Side-chain swaps in a minibinder against YbeY

The target was endoribonuclease YbeY from Candidatus Manganitrophaceae bacterium.

Target sequence: MIQVRNWTRQILLLQKFENGEVNVIFVNNRRIRDYNRDYRKIDRATDVLSFPMREGFGGDLHPDFLGDVMISLEMTEAEAKSYARAMDEQLLILLIHGILHLMGYDHEGSEAEEKKMIRRERFILKKIQDRSRGI

Starting binder sequence: MKKFKVRIYRVTSAEKDKDGNVVSVEAVKVLEYELDEDEELAFVVSVKDENPDRGILVEISSDGKKIYAFGDPKDGGLEIR

Predicted structure:
């Protein structure tokens, strides 16, 4: 139910970021397409974009701030329908994926790095889903 | 174009179960709007934030289905009355 804040905290705690902070941003496809074009030079909507906080102008001011995760609600809903999955489960999957990218996981690296990220995503998803049943 | 309605509520009271979990709330709607294609709904989540919402709930809905984004100090199967 009211889960995005609680999910984000659980992801951060499972990743041992006990003081972590993340900005979660919900948009429609139009807005995320603009960011995807301007930031990645890909003029098309996507489901999630991650903007890691880097050393530089912002990093010293907020040492525990990992960055931004931007999620398109329209794309989340379309993907949930395509996979025959509940909307909130799809949103959780995208949230985990986006936050792990902020932490330096890279699915575009070696096959081993990709498998490591997928295994971690599945672990986190299961942990959070098991806790939601207890709530 | 898909429209997502955003509803923001202020919690006026909460019911808890025997384990102390919030199981329902009474709330007053203070704002309702449709998330425009150029708009953003953003909130910062901090692990150490001990008073994150001060009794504010953010509900996002589409086609009668609800996505709950933010609120509730006791995360649980909340019901808004």
């Amino acid at each position: 139910m009211i889960q995005v804040r609680n999910w984000t905290r659980q992801i951060l705690l499972l990743q041992k970021f006990e003081n972590g902070e993340v900005n979660v941003i919900f948009v429609n496809n139009r807005r995320i397409r603009d960011y995807n074009r301007d930031y990645r030079k890909i003029d098309r909507a996507t489901d999630v974009l991650s903007f890691p906080m880097r050393e530089g102008f912002g990093g010293d001011l907020h040492p525990d701030f990992l960055g931004d995760v931007m999620i398109s609600l329209e794309m989340t809903e379309a993907e949930a329908k395509s996979y025959a999955r509940a909307m909130d489960e799809q949103l959780l999957i995208l949230l985990i994926h986006g936050i792990l990218h902020l932490m330096g996981y890279d699915h575009e690296g070696s096959e081993a790095e990709e498998k490591k990220m997928i295994r971690r995503e599945r672990f986190i998803l299961k942990k959070i889903q098991d806790r939601s049943r207890g709530i | 174009m898909k429209k997502f309605k955003v509803r923001i509520y202020r919690v006026t009271s909460a019911e808890k179960d025997k384990d102390g979990n919030v199981v329902s709330v009474e709330a007053v709607k203070v704002l309702e709007y449709e998330l425009d294609e150029d708009e953003e709904l953003a909130f910062v989540v901090s692990v150490k934030d001990e008073n994150p919402d001060r009794g504010i709930l953010v509900e996002i809905s589409s086609d009668g289905k609800k996505i709950y984004a933010f609120g509730d100090p006791k995360d649980g199967g909340l019901e808004i009355r």

All structures and binding outcomes described here were computed rather than measured.

The first candidate carried V47->T and A69->V, and was expected to enhance affinity. In a binder loop, threonine kept valine's packing against the target's L12, L13 and E18, while adding hydrogen bonds to the backbone of E18 and G20. Similar in shape to valine but bearing a hydroxyl, it plausibly suited this partly polar site. On the binder's fifth strand, V69 reached the target's F26, which alanine had only grazed. Both swaps entered the working design.

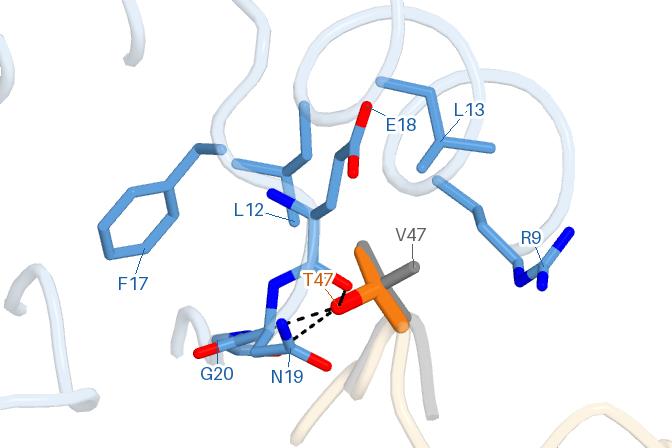
V47->T beside target R9, L12, L13 and E18 to G20, with the old side chain gray, the new one orange and target residues blue. These views use one predicted model apiece and draw its polar contacts as dashes; the description keeps to bonds found in a majority of the models.

Next came E39->T with S62->R, and the predicted effect was positive. On the binder's fourth strand, serine had hydrogen-bonded to the target's E77; arginine packed against that glutamate and formed a salt bridge. Loop position 39 had little contact either way. Backbone hydrogen bonds from binder L35 and D36 to target N28 disappeared. The charge pairing was an attractive explanation, though not tested alone, and both swaps were kept.

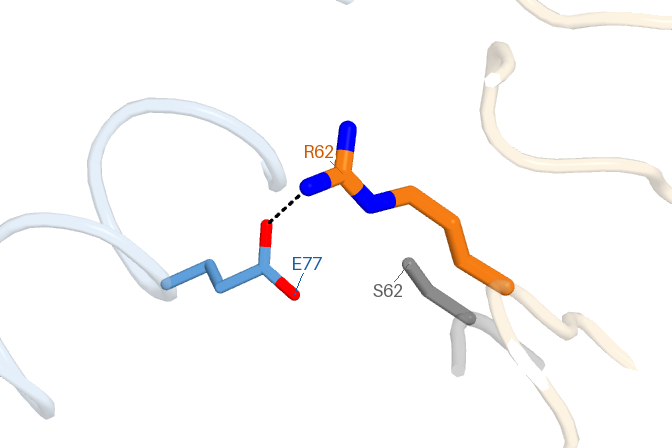
S62->R with target E77.

V22->I together with V45->F was expected to reduce affinity. Binder loop position 22, previously without steady contact, now reached the target's R5 and N6. On the binder's third strand, F45 gained target V4 and V24 but gave up valine's packing on R9, and nearby binder L41 and F43 lost some packing. The ring may have been too bulky for this strand, and the pair was dropped.

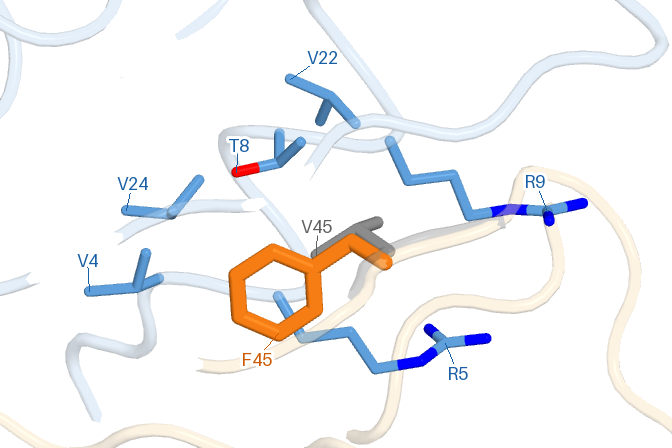
V45->F among target V4, R5, T8, R9, V22 and V24.

For V22->I with the reversion T39->E, the predicted effect was negative. Neither position engaged the target appreciably, before or after. The binder's backbone hydrogen bonds to target N28 returned, while its V69 and F70 lost their hold on target R5. The swapped residues' own contacts did not explain the result.

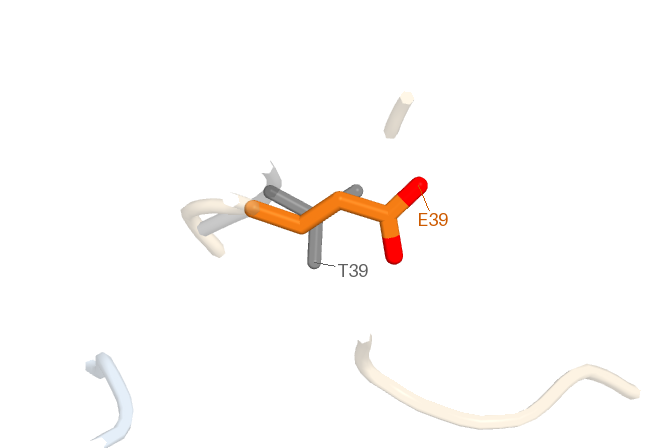
T39->E, with no target residue near enough to be drawn.

Combining L41->M and D72->M was expected to reduce affinity sharply. Binder L41, on the third strand, had paired with and packed against the target's F26, and loop residue D72 had rested on the target's M1. The candidate had no reliable binding pose, so the methionines' contacts could not be judged.

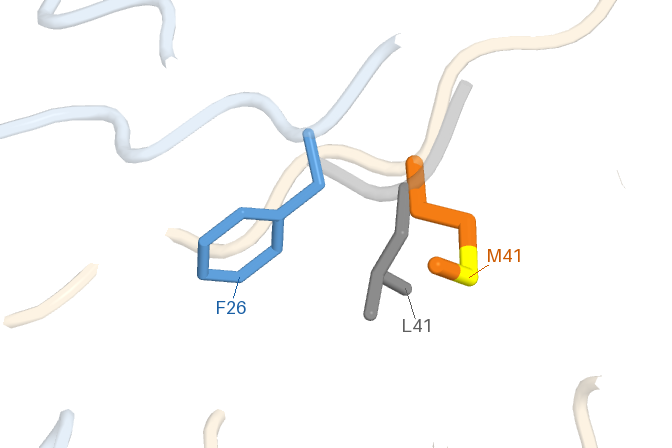
L41->M with target F26.

L35->F with L41->M had a strongly negative predicted effect. In a binder loop, F35 packed on the target's F26, V27, N28 and L73, a surface leucine had hardly reached. M41 kept the backbone pairing with target F26 but lost the side-chain packing. Branched leucine may have fitted that ring better than flexible methionine, and the extra contacts at 35 did not rescue the candidate.

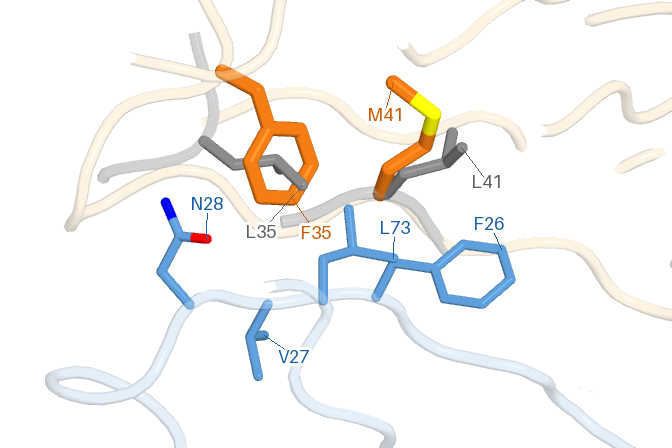
L35->F and L41->M near target F26, V27, N28 and L73.

The candidate with E40->A and R62->A was expected to reduce affinity greatly. Binder loop residue E40 had packed on the target's I25 and formed a salt bridge with its R31, while R62 had paired with target E77. Alanine could supply neither charge, which may explain why no trustworthy pose emerged.

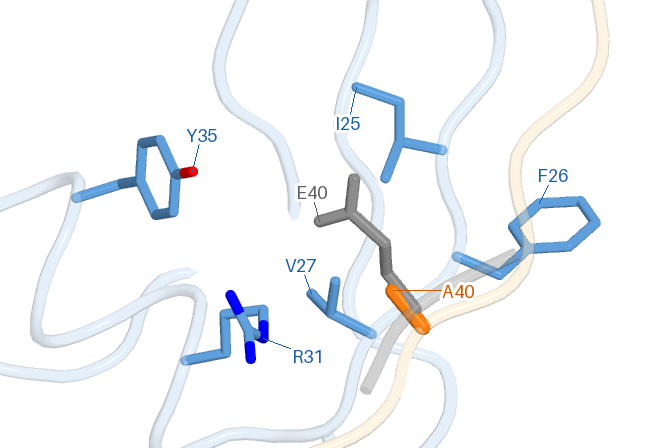
E40->A near target I25, V27, R31 and Y35.

With L35->A and F70->M, the predicted effect was large and negative. Binder L35 had made only glancing contact, whereas F70, on the fifth strand, had packed on the target's R5. Aromatic faces suit arginine, so losing the ring was a plausible cause, but the pose was too uncertain to tell.

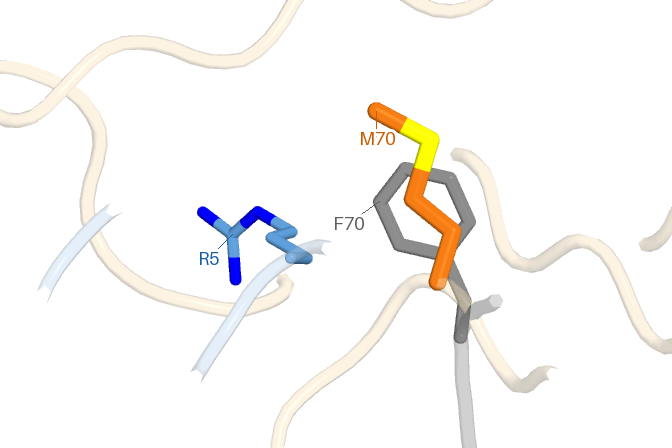
F70->M with target R5.

F4->N and V45->Y were together expected to reduce affinity severely. Binder loop residue F4 had covered the target's L73, E74, E77 and M87, a patch that small, polar asparagine would struggle to fill. Tyrosine put a ring where V45 had fitted against target R5, T8 and R9. Either might have accounted for the lack of a dependable pose.

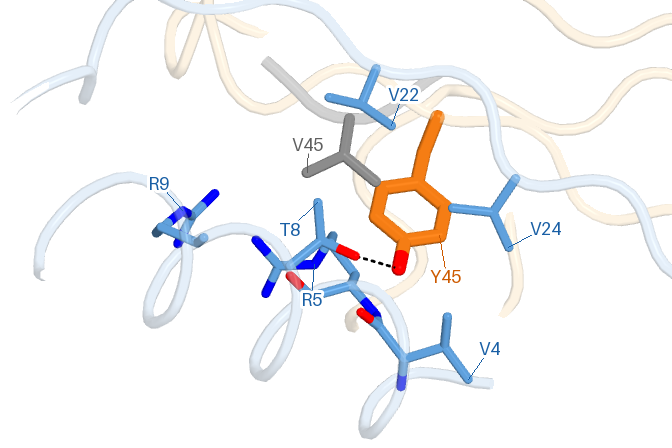
V45->Y near target V4, R5, T8, R9, V22 and V24.

Pairing L41->M with E50->D gave a negative predicted effect. M41 again kept its backbone pairing but did not pack on the target's F26. Binder loop position 50 only brushed target R5 and R9 with either acid, so suspicion fell on the methionine, which had now appeared in three unfavorable candidates.

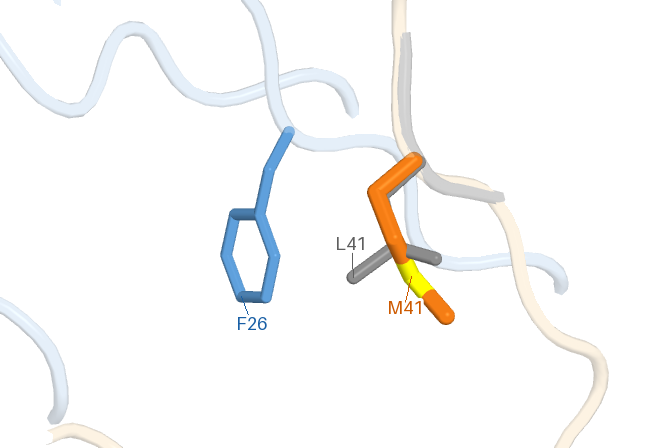
L41->M beside target F26.

L35->R with D72->Y was expected to reduce affinity substantially. Neither new side chain held steady contact, so the binder's packing from position 72 onto target M1 was gone. The pose shifted, and binder F4 came away from target E77 and M87. Arginine may have been ill suited to the largely nonpolar surface near position 35, although tyrosine could equally have caused the move.

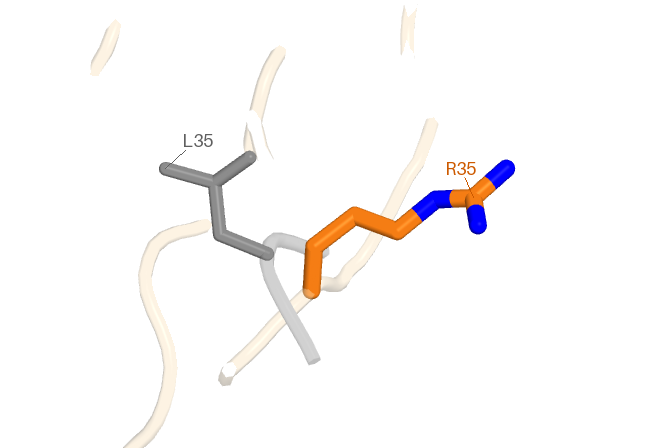
L35->R, with the old binder overlaid on the new pose and no target residue near enough to be drawn.

For V44->N and F70->W, the predicted effect was essentially neutral. On the binder's third strand, asparagine still packed on the target's E21 and exchanged valine's packing on N23 for a hydrogen bond, reasonable chemistry for this polar surface. Tryptophan lay against target R5 as phenylalanine had, consistent with a preference for a ring there. The working design was unchanged.

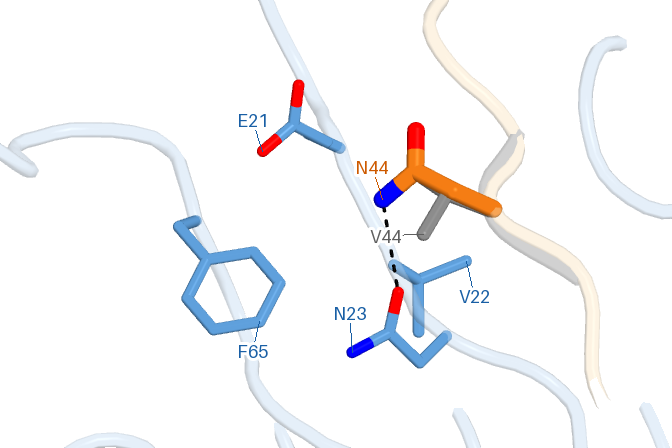
V44->N beside target E21, V22 and N23.

E37->D with E50->D was expected to leave affinity about the same. The shorter acid at binder loop position 37 preserved the contacts with the target's R30 and R31 and added a hydrogen bond to N28. Position 50 remained peripheral. Neither swap was kept, but the apparent tolerance of D50 strengthened the earlier case against M41.

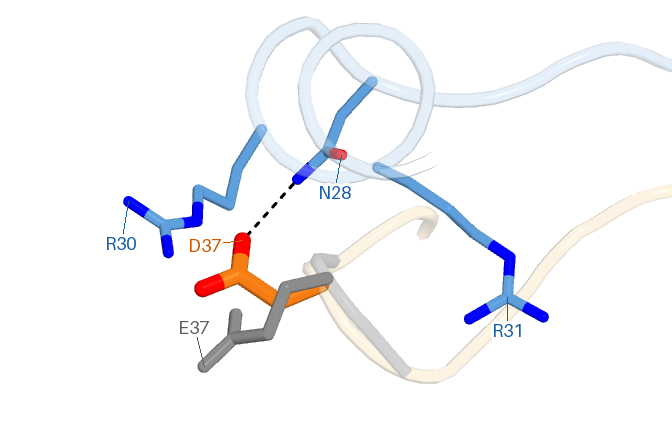
E37->D with target N28, R30 and R31.

S46->E and R62->Q together made little predicted difference. On the binder's third strand, E46 packed on the target's E21 as serine had, though it brought like charges together. Q62 replaced the salt bridge to target E77 with a hydrogen bond, suggesting that a long neutral donor could serve. This pair was also set aside.

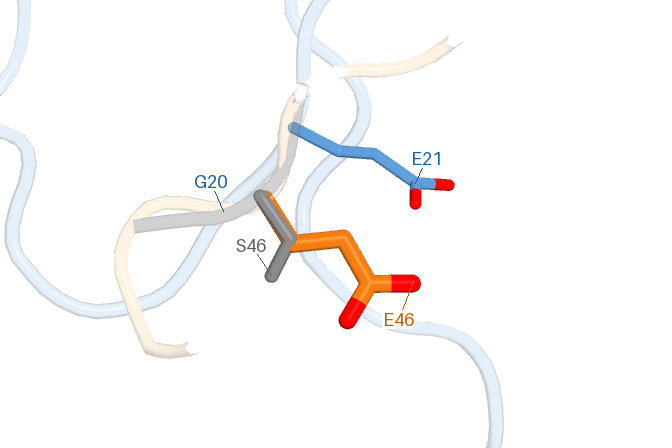
S46->E next to target G20 and E21.

The candidate bearing K48->H and Y68->W was expected to enhance affinity. In a binder loop, histidine hydrogen-bonded to the target's N19, which lysine had merely rested against. On the fifth strand, W68 kept tyrosine's backbone pairing with target V4. Elsewhere, binder L35, F43 and I67 gained packing on target L73, R5 and D88, respectively. The benefit may have come from the new hydrogen bond or from closer seating overall, and both swaps joined the working design.

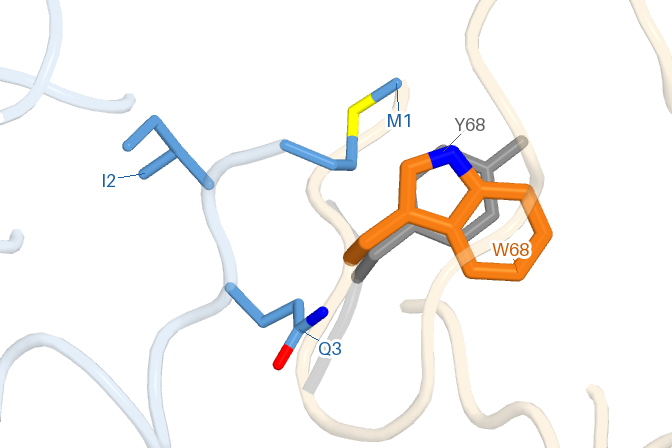
Y68->W near target M1, I2 and Q3.

For L35->M with E50->T, the predicted effect was strongly negative. M35 kept leucine's packing on the target's L73 and added contacts with V27 and N28. Binder E50 had by now settled against target R9, but threonine scarcely reached it, and binder F43 and P52 lost their packing on target R5. Removing an acid beside these arginines may have hurt, though every replacement of L35 had also appeared in a much poorer candidate.

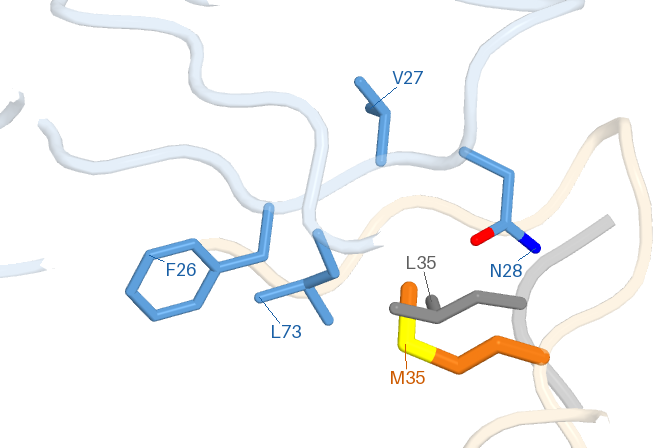
L35->M near target F26, V27, N28 and L73.

E40->L plus F70->M was expected to reduce affinity markedly. Leucine could not reproduce glutamate's salt bridge to the target's R31, and methionine removed the ring that had lain on target R5. No credible pose was found, as in the earlier candidates that replaced E40 or introduced M70.

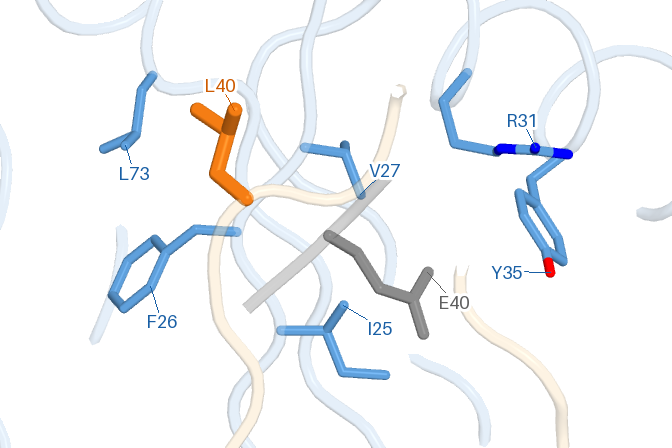
E40->L near target I25, V27, R31 and Y35.

With F4->Y and R62->S, the predicted effect was negative. Y4 hydrogen-bonded to the target's E77 and to the backbone of L73 and E74, but lost phenylalanine's packing on E77 and M87. S62 made no steady contact, giving up the salt bridge to target E77 while also removing a positive charge near target K81. Binder K2 picked up a salt bridge to that glutamate, yet the new polar contacts apparently did not offset the losses.

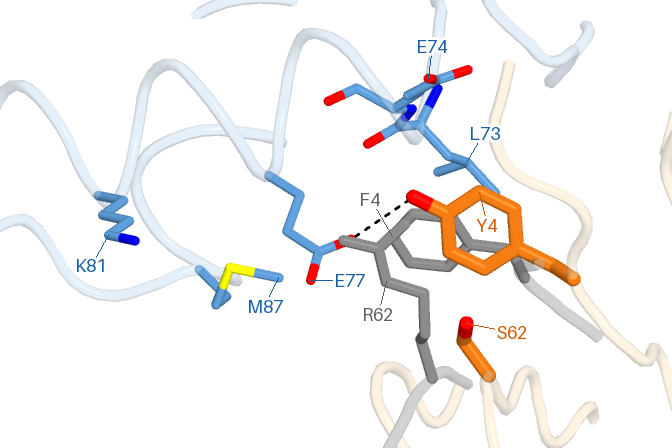
F4->Y and R62->S beside target L73, E74, E77, K81 and M87.

The best design overall carried E39->T, V47->T, K48->H, S62->R, Y68->W and A69->V. It was expected to enhance affinity greatly over the start, and its interface was modelled with confidence.

Final binder sequence: MKKFKVRIYRVTSAEKDKDGNVVSVEAVKVLEYELDEDTELAFVVSTHDENPDRGILVEISRDGKKIWVFGDPKDGGLEIR

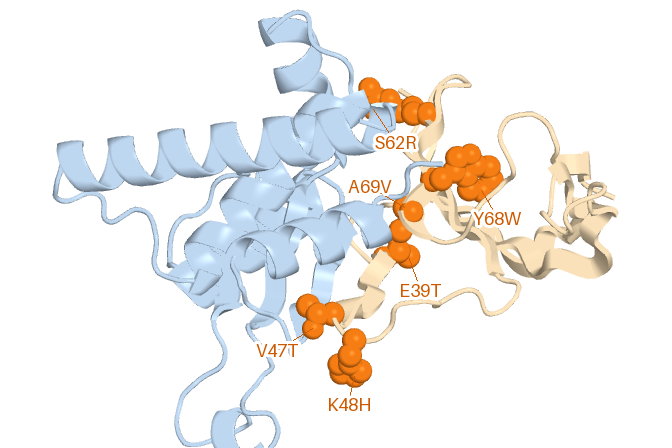
The final complex, with the target pale blue, the binder pale orange and side chains that differ from the start as orange spheres.

Because swaps came in pairs, preferences at single positions remained inferences. The predictions favored a binder that paired its backbone with the target's V22, V24 and F26 through positions 45, 43 and 41, and with target V4 and R5 through 68 and 69. They favored nonpolar side chains at binder L41, F43, I60 and V69 around target F26, F4 and I67 against the target's helices, and a compact valine at 45. An aromatic at binder 70 suited target R5, glutamate at 40 suited target R31, and a long hydrogen-bond donor at 62 suited target E77. Threonine at 47 and histidine at 48 were favored against the target's E18 to G20 loop.

The predictions argued against methionine at binder 41 or 70, rings at 45, and replacing F4, L35, E40 or D72. Extra contacts near the target's V27 and N28 brought no predicted gain in the candidates that made them.